The target is a DUF4365 domain-containing protein from Silvanigrellales.

Target sequence: MEFDDSKWKEKFSEAYIYAITAQAGWKVAKWSVDEGLVDATIDTCIKHEDGLESPYKIDLQLKCTESPTTNNETFISYTLKKDRHIENIKKKTFTDPFYFILFNVPKEKKKWVEHEKDVVDYKTILKYCAYYYEFNPENNNLTSSKTIRFEKKSIFDVNFLDNLIFGFNTYQNYSQYKIKRLMELEKLTTRNLN

Starting minibinder: SYKVFEKAFKLANRVLKKLRSGNFTEEQKKLIREGQKLLKKQMKVLKELKEKLESGEISPEEFDKYVEEISKILDKREEIFDKLNQ

Structure prediction before any mutation:
Amino acid sequence: MEFDDSKWKEKFSEAYIYAITAQAGWKVAKWSVDEGLVDATIDTCIKHEDGLESPYKIDLQLKCTESPTTNNETFISYTLKKDRHIENIKKKTFTDPFYFILFNVPKEKKKWVEHEKDVVDYKTILKYCAYYYEFNPENNNLTSSKTIRFEKKSIFDVNFLDNLIFGFNTYQNYSQYKIKRLMELEKLTTRNLN
Amino acid sequence: SYKVFEKAFKLANRVLKKLRSGNFTEEQKKLIREGQKLLKKQMKVLKELKEKLESGEISPEEFDKYVEEISKILDKREEIFDKLNQ
């Protein structure tokens, strides 16, 4: 008897996040945040050229599927099932970057993890990968479609995490980033409350 | 320093949460308007700083002056917000 249990796919996607963040030197700060819109927040410290340190955080929503809407060599697609979820995403504050993470795995759980003997040791192989999509109100296509299109080049891996903070080693670049984000947030405190 | 931006983010989120609660007296509305005037001033200073950073025409000393001005505005905004919560 085989159980169709989406919670096991969710657990495997979480294990992938822990594996990638551990290798990249990021922390997983929280799970199940923001009324279920954010499945995890991950963070790291940026070390600036002057020796000072600043935090950098991103919010993740994890989706794990065995049946993507479209899946080819160039992209993989996932269709959101709930209209209210889309509306809640549109209301999200713009304090930290928000990414959708899609993990595509086969139904057969026995295909997810393998162990190989290497000389005198065993090694564990987590199979399959996750793809990322940045939610940006100006650049997302959720206004006319529930479908999120992930580029297959956009792999959620150590290089992705390293690249997120690469340009922020100077205080000028980090300050420009923070000022932009702050101004976007502060517009919400005036525009929506007349 | 980077601490000024962290303070500004914290205050902005606290203000947004408070404004979503919705039911304000006339005295509270006066405080909200005073805070918004200071916010408008802060946004002008932030815009000037951002433009100077983008041009690369800013010394560390000039950057510190902008940070100090923003910090003074934030202190005044926080005083108003504290009164709003009394």
């Amino acid at each position: 008897m085989e159980f169709d249990d989406s919670k096991w796919k969710e657990k495997f996607s979480e294990a992938y996040i822990y594996a990638i963040t551990a290798q990249a030197g990021w922390k997983v700060a929280k799970w199940s945040v923001d009324e279920g819109l954010v499945d995890a927040t991950i963070d790291t410290c940026i070390k600036h050229e002057d020796g000072l340190e600043s935090p950098y955080k991103i919010d993740l929503q994890l989706k794990c599927t065995e049946s993507p809407t479209t899946n080819n060599e160039t992209f993989i697609s996932y269709t959101l099932k709930k209209d209210r979820h889309i509306e809640n995403i549109k209301k999200k504050t713009f304090t930290d970057p928000f990414y959708f993470i899609l993990f595509n795995v086969p139904k057969e759980k026995k295909k997810w993890v393998e162990h190989e003997k290497d000389v005198v040791d065993y090694k564990t192989i987590l199979k399959y990968c996750a793809y990322y999509y940045e939610f940006n109100p100006e650049n997302n296509n959720l206004t006319s479609s529930k479908t999120i299109r992930f580029e297959k080049k956009s792999i959620f891996d150590v290089n992705f995490l390293d690249n997120l903070i690469f340009g922020f080693n100077t205080y000028q670049n980090y300050s420009q980033y923070k000022i932009k984000r702050l101004m976007e947030l502060e517009k919400l405190t005036t525009r929506n409350l007349n | 320093s980077y601490k000024v931006f962290e303070k500004a983010f914290k205050l902005a989120n606290r203000v947004l949460k408070k404004l979503r609660s919705g039911n304000f007296t006339e005295e509270q509305k006066k405080l909200i308007r005073e805070g918004q005037k200071l916010l408008k001033k802060q946004m002008k200073v932030l815009k000037e700083l951002k433009e100077k950073l983008e041009s690369g025409e800013i010394s560390p000393e000039e950057f510190d002056k902008y940070v100090e001005e923003i910090s003074k505005i934030l202190d005044k905004r926080e005083e108003i917000f504290d009164k709003l919560n009394q």

Every binding outcome here is computed from predicted structures, and neither structures nor outcomes are measured.

## Step 1: Glu54→Ser and Arg77→Tyr

With Glu54→Ser and Arg77→Tyr set against the starting sequence, the predicted advantage goes to the start. Binder Ser54 gains a hydrogen bond to target Gln176, but Tyr77 gives up arginine's salt bridge with target Glu186. The lost charge pair may outweigh the new bond.

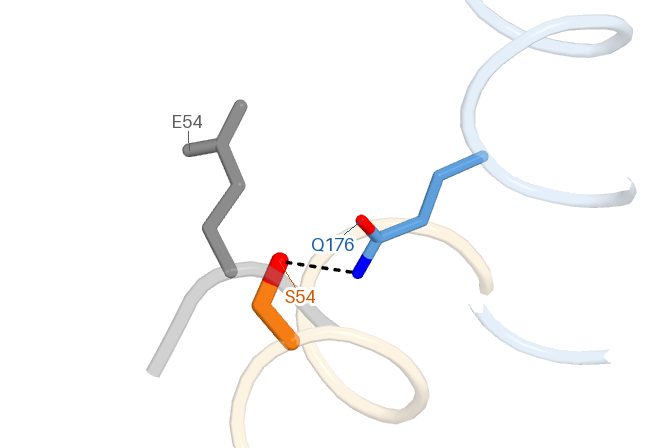
Glu54→Ser beside target Gln176, with the old side chain gray, the new one orange and the target blue. These views use one predicted model apiece and draw its polar contacts as dashes; the text counts only contacts that most of the models share.

## Step 2: Leu53→Phe and Phe63→Leu

For the Leu53→Phe, Phe63→Leu variant, predicted affinity holds about steady, and the parent sequence stays. The binder's new ring at 53 reaches target Ile179, while Leu63 lets go of target Tyr171 and Ser175. Gains and losses may cancel.

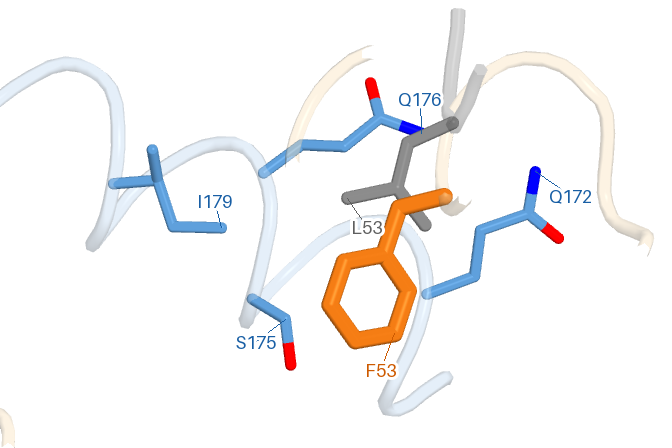
Leu53→Phe with target Gln172, Ser175, Gln176 and Ile179.

## Step 3: Leu19→Ile and Lys50→Leu

Leu19→Ile and Lys50→Leu are together predicted to stabilize binding, and both carry forward. On the binder's second helix, Leu50 extends lysine's contact with target Ile179 to Gln176 and Lys180. Binder Glu54 gains a salt bridge to that Lys180, perhaps because a competing positive charge is gone. On the first helix, Ile19 adds target Asn192.

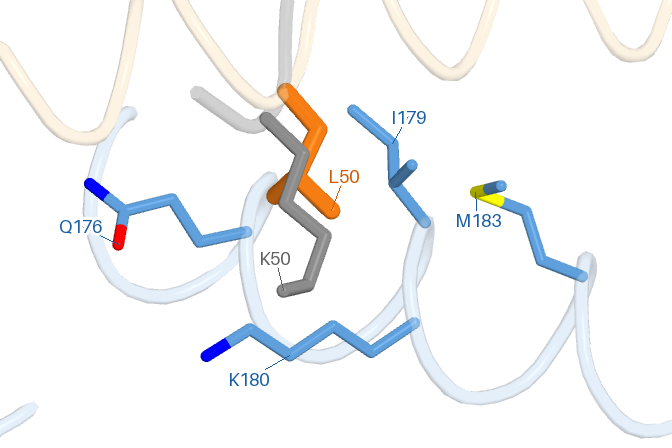
Lys50→Leu with target Gln176, Ile179, Lys180 and Met183.

## Step 4: Glu6→Gln and Ala8→Ile

Glu6→Gln with Ala8→Ile leaves a large predicted advantage to the parent sequence. Neither side chain at binder position 6 engages the target steadily, and Ile8 meets target Leu182 as alanine does. Binder Leu46 loses target Met183, but the contacts hardly explain so large a drop.

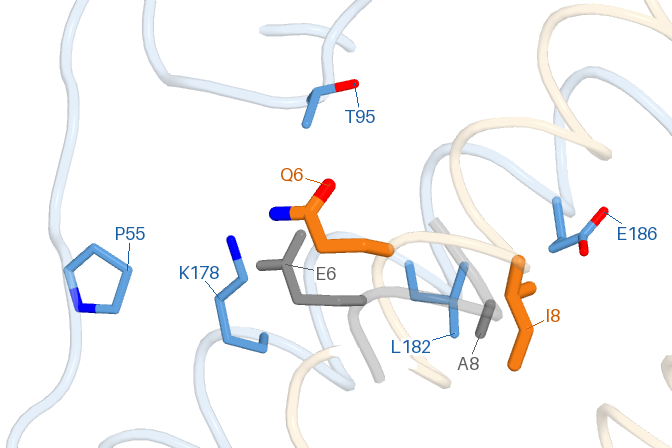
Glu6→Gln and Ala8→Ile with target Pro55, Thr95, Lys178, Leu182 and Glu186.

## Step 5: Phe5→Leu and Phe63→Met

With Phe5→Leu and Phe63→Met, modelled affinity is about level, and neither is kept. Binder Leu5 preserves the contact with target Ile179. On the third helix, Phe63 only grazes the target in this parent, so methionine probably has little to lose.

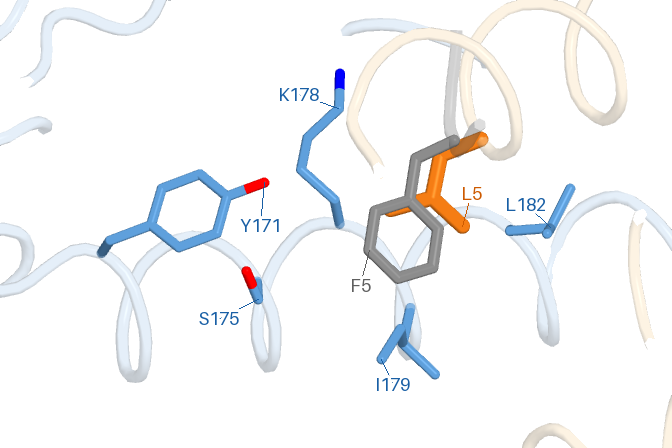
Phe5→Leu with target Tyr171, Ser175, Lys178, Ile179 and Leu182.

## Step 6: Leu49→Gln and Phe63→Ser

The computed verdict on Leu49→Gln and Phe63→Ser is roughly neutral, so the parent sequence stands. Binder Gln49, though polar, still rests against target Ile179. Ser63 makes no lasting contact, again suggesting that this binder position contributes little.

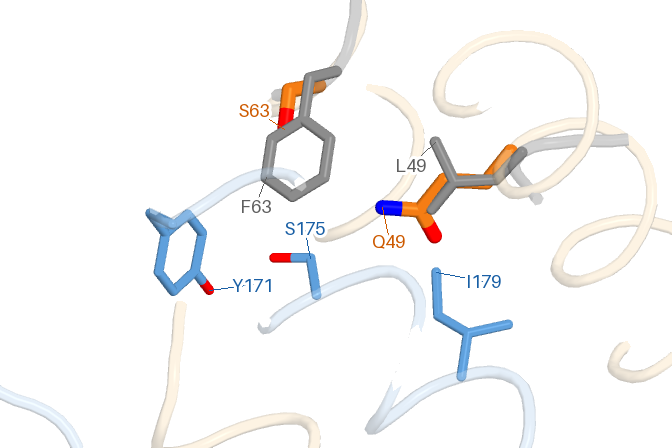
Leu49→Gln and Phe63→Ser with target Tyr171, Ser175 and Ile179.

## Step 7: Phe5→Met and Phe9→Ala

Against the parent sequence, Phe5→Met with Phe9→Ala has the predicted advantage, and both are kept. Binder Met5 retains target Ile179. Phe9 lies against target Thr95, Lys178, Arg181, Leu182 and Leu185, a patch that alanine only brushes. The contacts don't explain the gain, though the ring may be too crowded there.

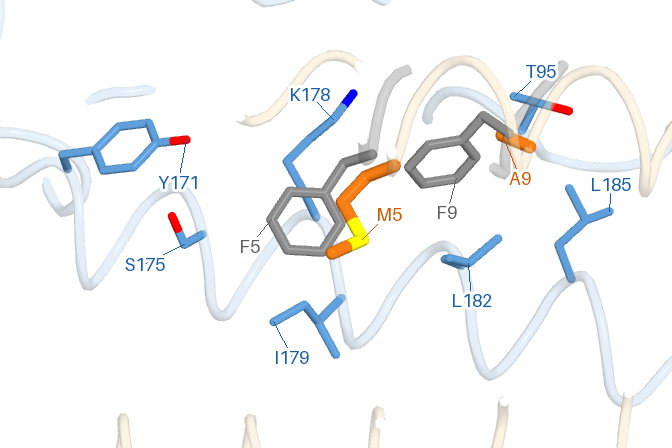
Phe5→Met and Phe9→Ala with target residues including Thr95, Ile179, Leu182 and Leu185.

## Step 8: Ala8→Ser and Leu50→Trp

For Ala8→Ser with Leu50→Trp, predicted affinity declines sharply. The binder cannot be placed reliably, so its new contacts are unknown. In the parent sequence, Ala8 meets target Leu182 and Leu50 fits against target Gln176, Ile179 and Lys180. Added polarity at the first site or bulk at the second could be responsible.

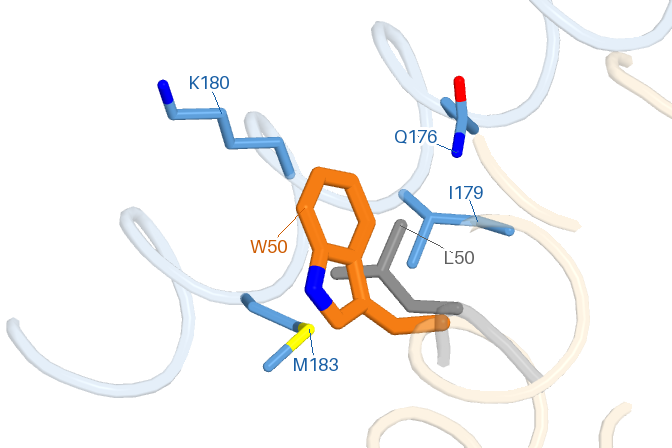
Leu50→Trp with target Gln176, Ile179, Lys180 and Met183.

## Step 9: Ala8→Glu and Arg77→His

Ala8→Glu and Arg77→His are predicted to destabilize binding. Binder Glu8 still touches target Leu182 but brings a negative charge close to target Glu186, while His77 drops the salt bridge to that same glutamate. Both substitutions plausibly worsen the charge balance there.

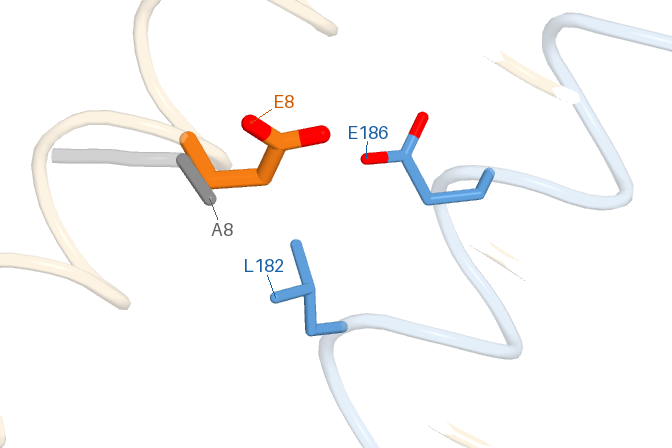
Ala8→Glu with target Leu182 and Glu186.

## Step 10: Ala8→Ile and Ile19→Thr

Comparing Ala8→Ile plus Ile19→Thr with the parent sequence, the prediction favors the parent. Binder Ile8 keeps target Leu182, while the smaller, more polar Thr19 holds target Leu193 but loses Asn192. Both Ile8 variants fare worse, casting suspicion on it, although neither tests it alone.

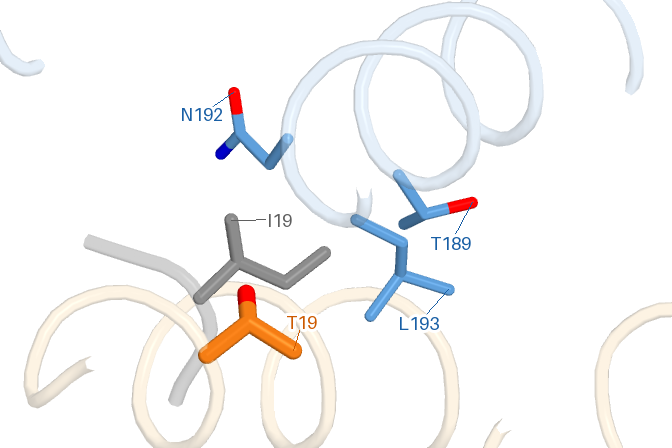
Ile19→Thr with target Thr189, Asn192 and Leu193.

## Step 11: Leu39→Phe and Leu53→Val

With Leu39→Phe and Leu53→Val, expected affinity falls steeply, and no trustworthy bound arrangement emerges. On the parent's second helix, Leu39 contacts target Glu186 and Leu53 contacts target Gln176. A ring might crowd the first site, while valine is shorter than leucine and less suited to a helix.

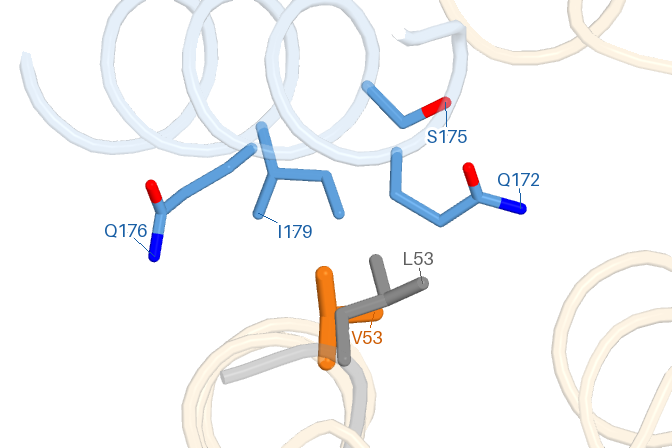
Leu53→Val with target Gln172, Ser175, Gln176 and Ile179.

## Step 12: Ala9→Leu and Leu49→Phe

Ala9→Leu with Leu49→Phe is computed to be strongly destabilizing for binding, and the binder's placement is uncertain. Both add bulk, at position 9 near target Leu182 and Leu185 and at 49 near target Ile179. Crowding is possible, but earlier designs dock with the larger Phe9, so size at 9 alone is an incomplete explanation.

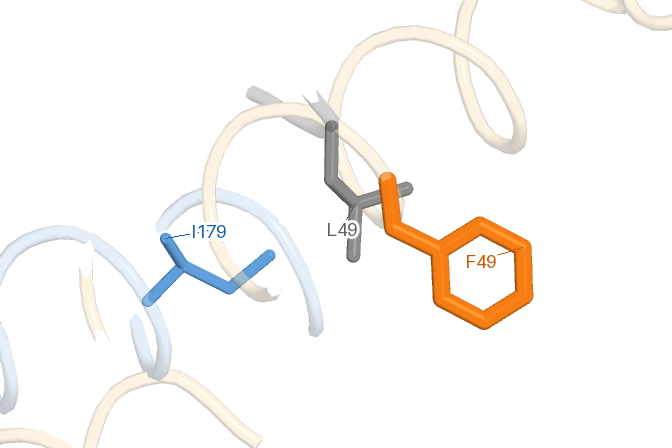
Leu49→Phe beside target Ile179, with the variant laid onto the parent's pose.

## Step 13: Ser1→Trp and Tyr2→Val

Ser1→Trp and Tyr2→Val leave the predicted advantage with the parent sequence. At the binder's N-terminus, Trp1 lies against target Tyr171 and Ile179 and hydrogen bonds to Ser175. However, Val2 loses a backbone hydrogen bond to target Tyr171, and binder Leu50 loses target Ile179. The new contacts may come at the expense of better ones.

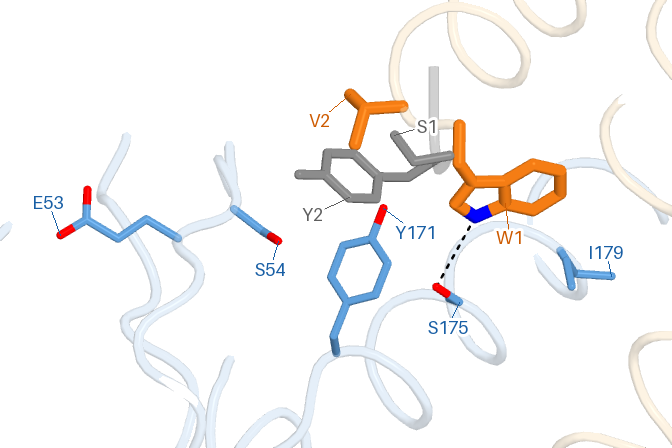
Ser1→Trp and Tyr2→Val with target Glu53, Ser54, Tyr171, Ser175 and Ile179.

## Step 14: Met5→Trp and Leu39→His

For the Met5→Trp, Leu39→His variant, predicted affinity improves, and it becomes the parent sequence. Binder Trp5 keeps methionine's contact with target Ile179, spreads over Tyr174, Ser175 and Lys178, and hydrogen bonds to Tyr171 and Ser175. Binder His39 keeps leucine's contact with target Glu186, reaches Thr190, and hydrogen bonds to Thr189 and the Glu186 backbone.

Both rings combine a flat surface with hydrogen-bonding nitrogen, which plausibly suits these partly polar patches. Their contributions cannot be separated.

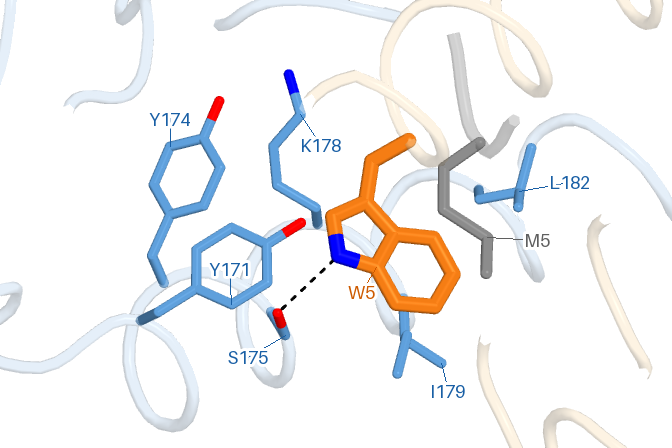
Met5→Trp with target Tyr171, Tyr174, Ser175, Lys178, Ile179 and Leu182.

## Step 15: Phe24→Ala and Leu49→Arg

The modelled verdict on Phe24→Ala and Leu49→Arg is strongly destabilizing, and the binder shifts. Ala24, in a binder loop, loses faint contacts with target Arg191 and Leu193, and Arg49 leaves target Ile179. Since glutamine at 49 is tolerated in step 6, charge or length is a likelier problem than polarity, though losing Phe24 may also matter.

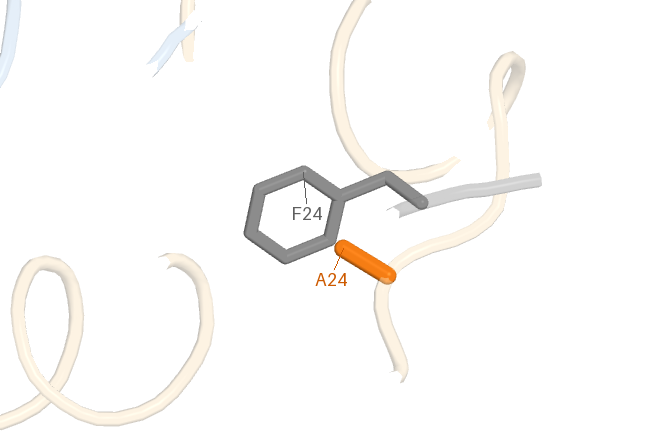
Phe24→Ala with the old binder laid onto the new pose and no target residue near enough to draw.

## Step 16: Trp5→Phe and Ile19→Met

Trp5→Phe with Ile19→Met loses to the parent sequence in predicted binding. Binder Phe5 touches target Ile179 and Leu182 but lacks tryptophan's hydrogen bonds. Met19 gives up isoleucine's hold on target Thr189, Thr190 and Arg191 and only skims Leu193. Either loss could explain the decline.

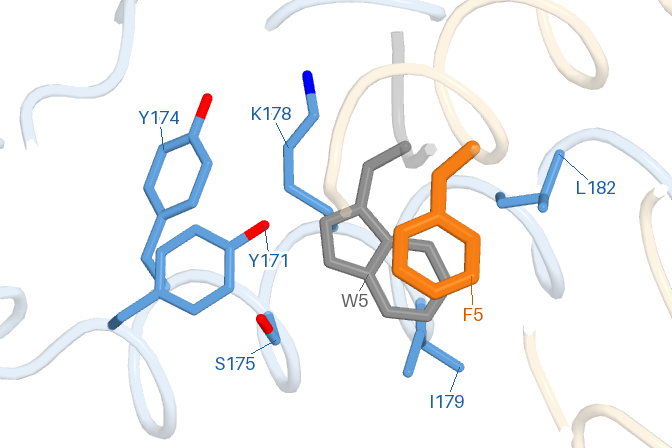
Trp5→Phe with target Tyr171, Tyr174, Ser175, Lys178, Ile179 and Leu182.

## What the predictions favor

The best design comes from step 14 and is predicted to bind far better than the start. It carries Phe5→Trp, Phe9→Ala, Leu19→Ile, Leu39→His and Lys50→Leu.

Final sequence: SYKVWEKAAKLANRVLKKIRSGNFTEEQKKLIREGQKLHKKQMKVLKELLEKLESGEISPEEFDKYVEEISKILDKREEIFDKLNQ

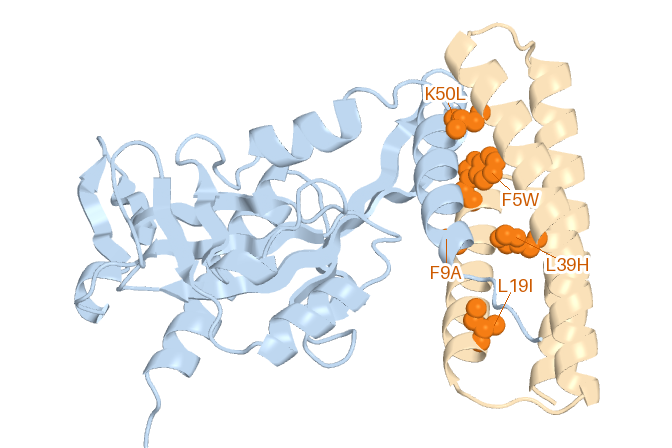
The final complex, with the target pale blue, the binder pale orange and side chains that differ from the start as orange spheres.

The predictions favor covering the target helix's hydrophobic stripe of Ile179, Leu182 and Met183 with medium-sized nonpolar side chains: binder Met43, Leu46, Leu49 and Leu50. Alanine is favored at binder positions 8 and 9, near target Leu182.

At either end of the stripe, they favor rings that can hydrogen bond: Trp5 by target Ser175, and His39 by target Glu186 and Thr189. Binder Ile19 holds the target loop beyond, while Glu54 and Arg77 supply opposite charges to target Lys180 and Glu186. Binder position 63 appears tolerant.

Because the substitutions come in pairs, individual blame is tentative. Still, the predictions argue against replacing the binder's Ala8 or Arg77, putting large aromatics at 49 or 50, or pointing arginine at target Ile179.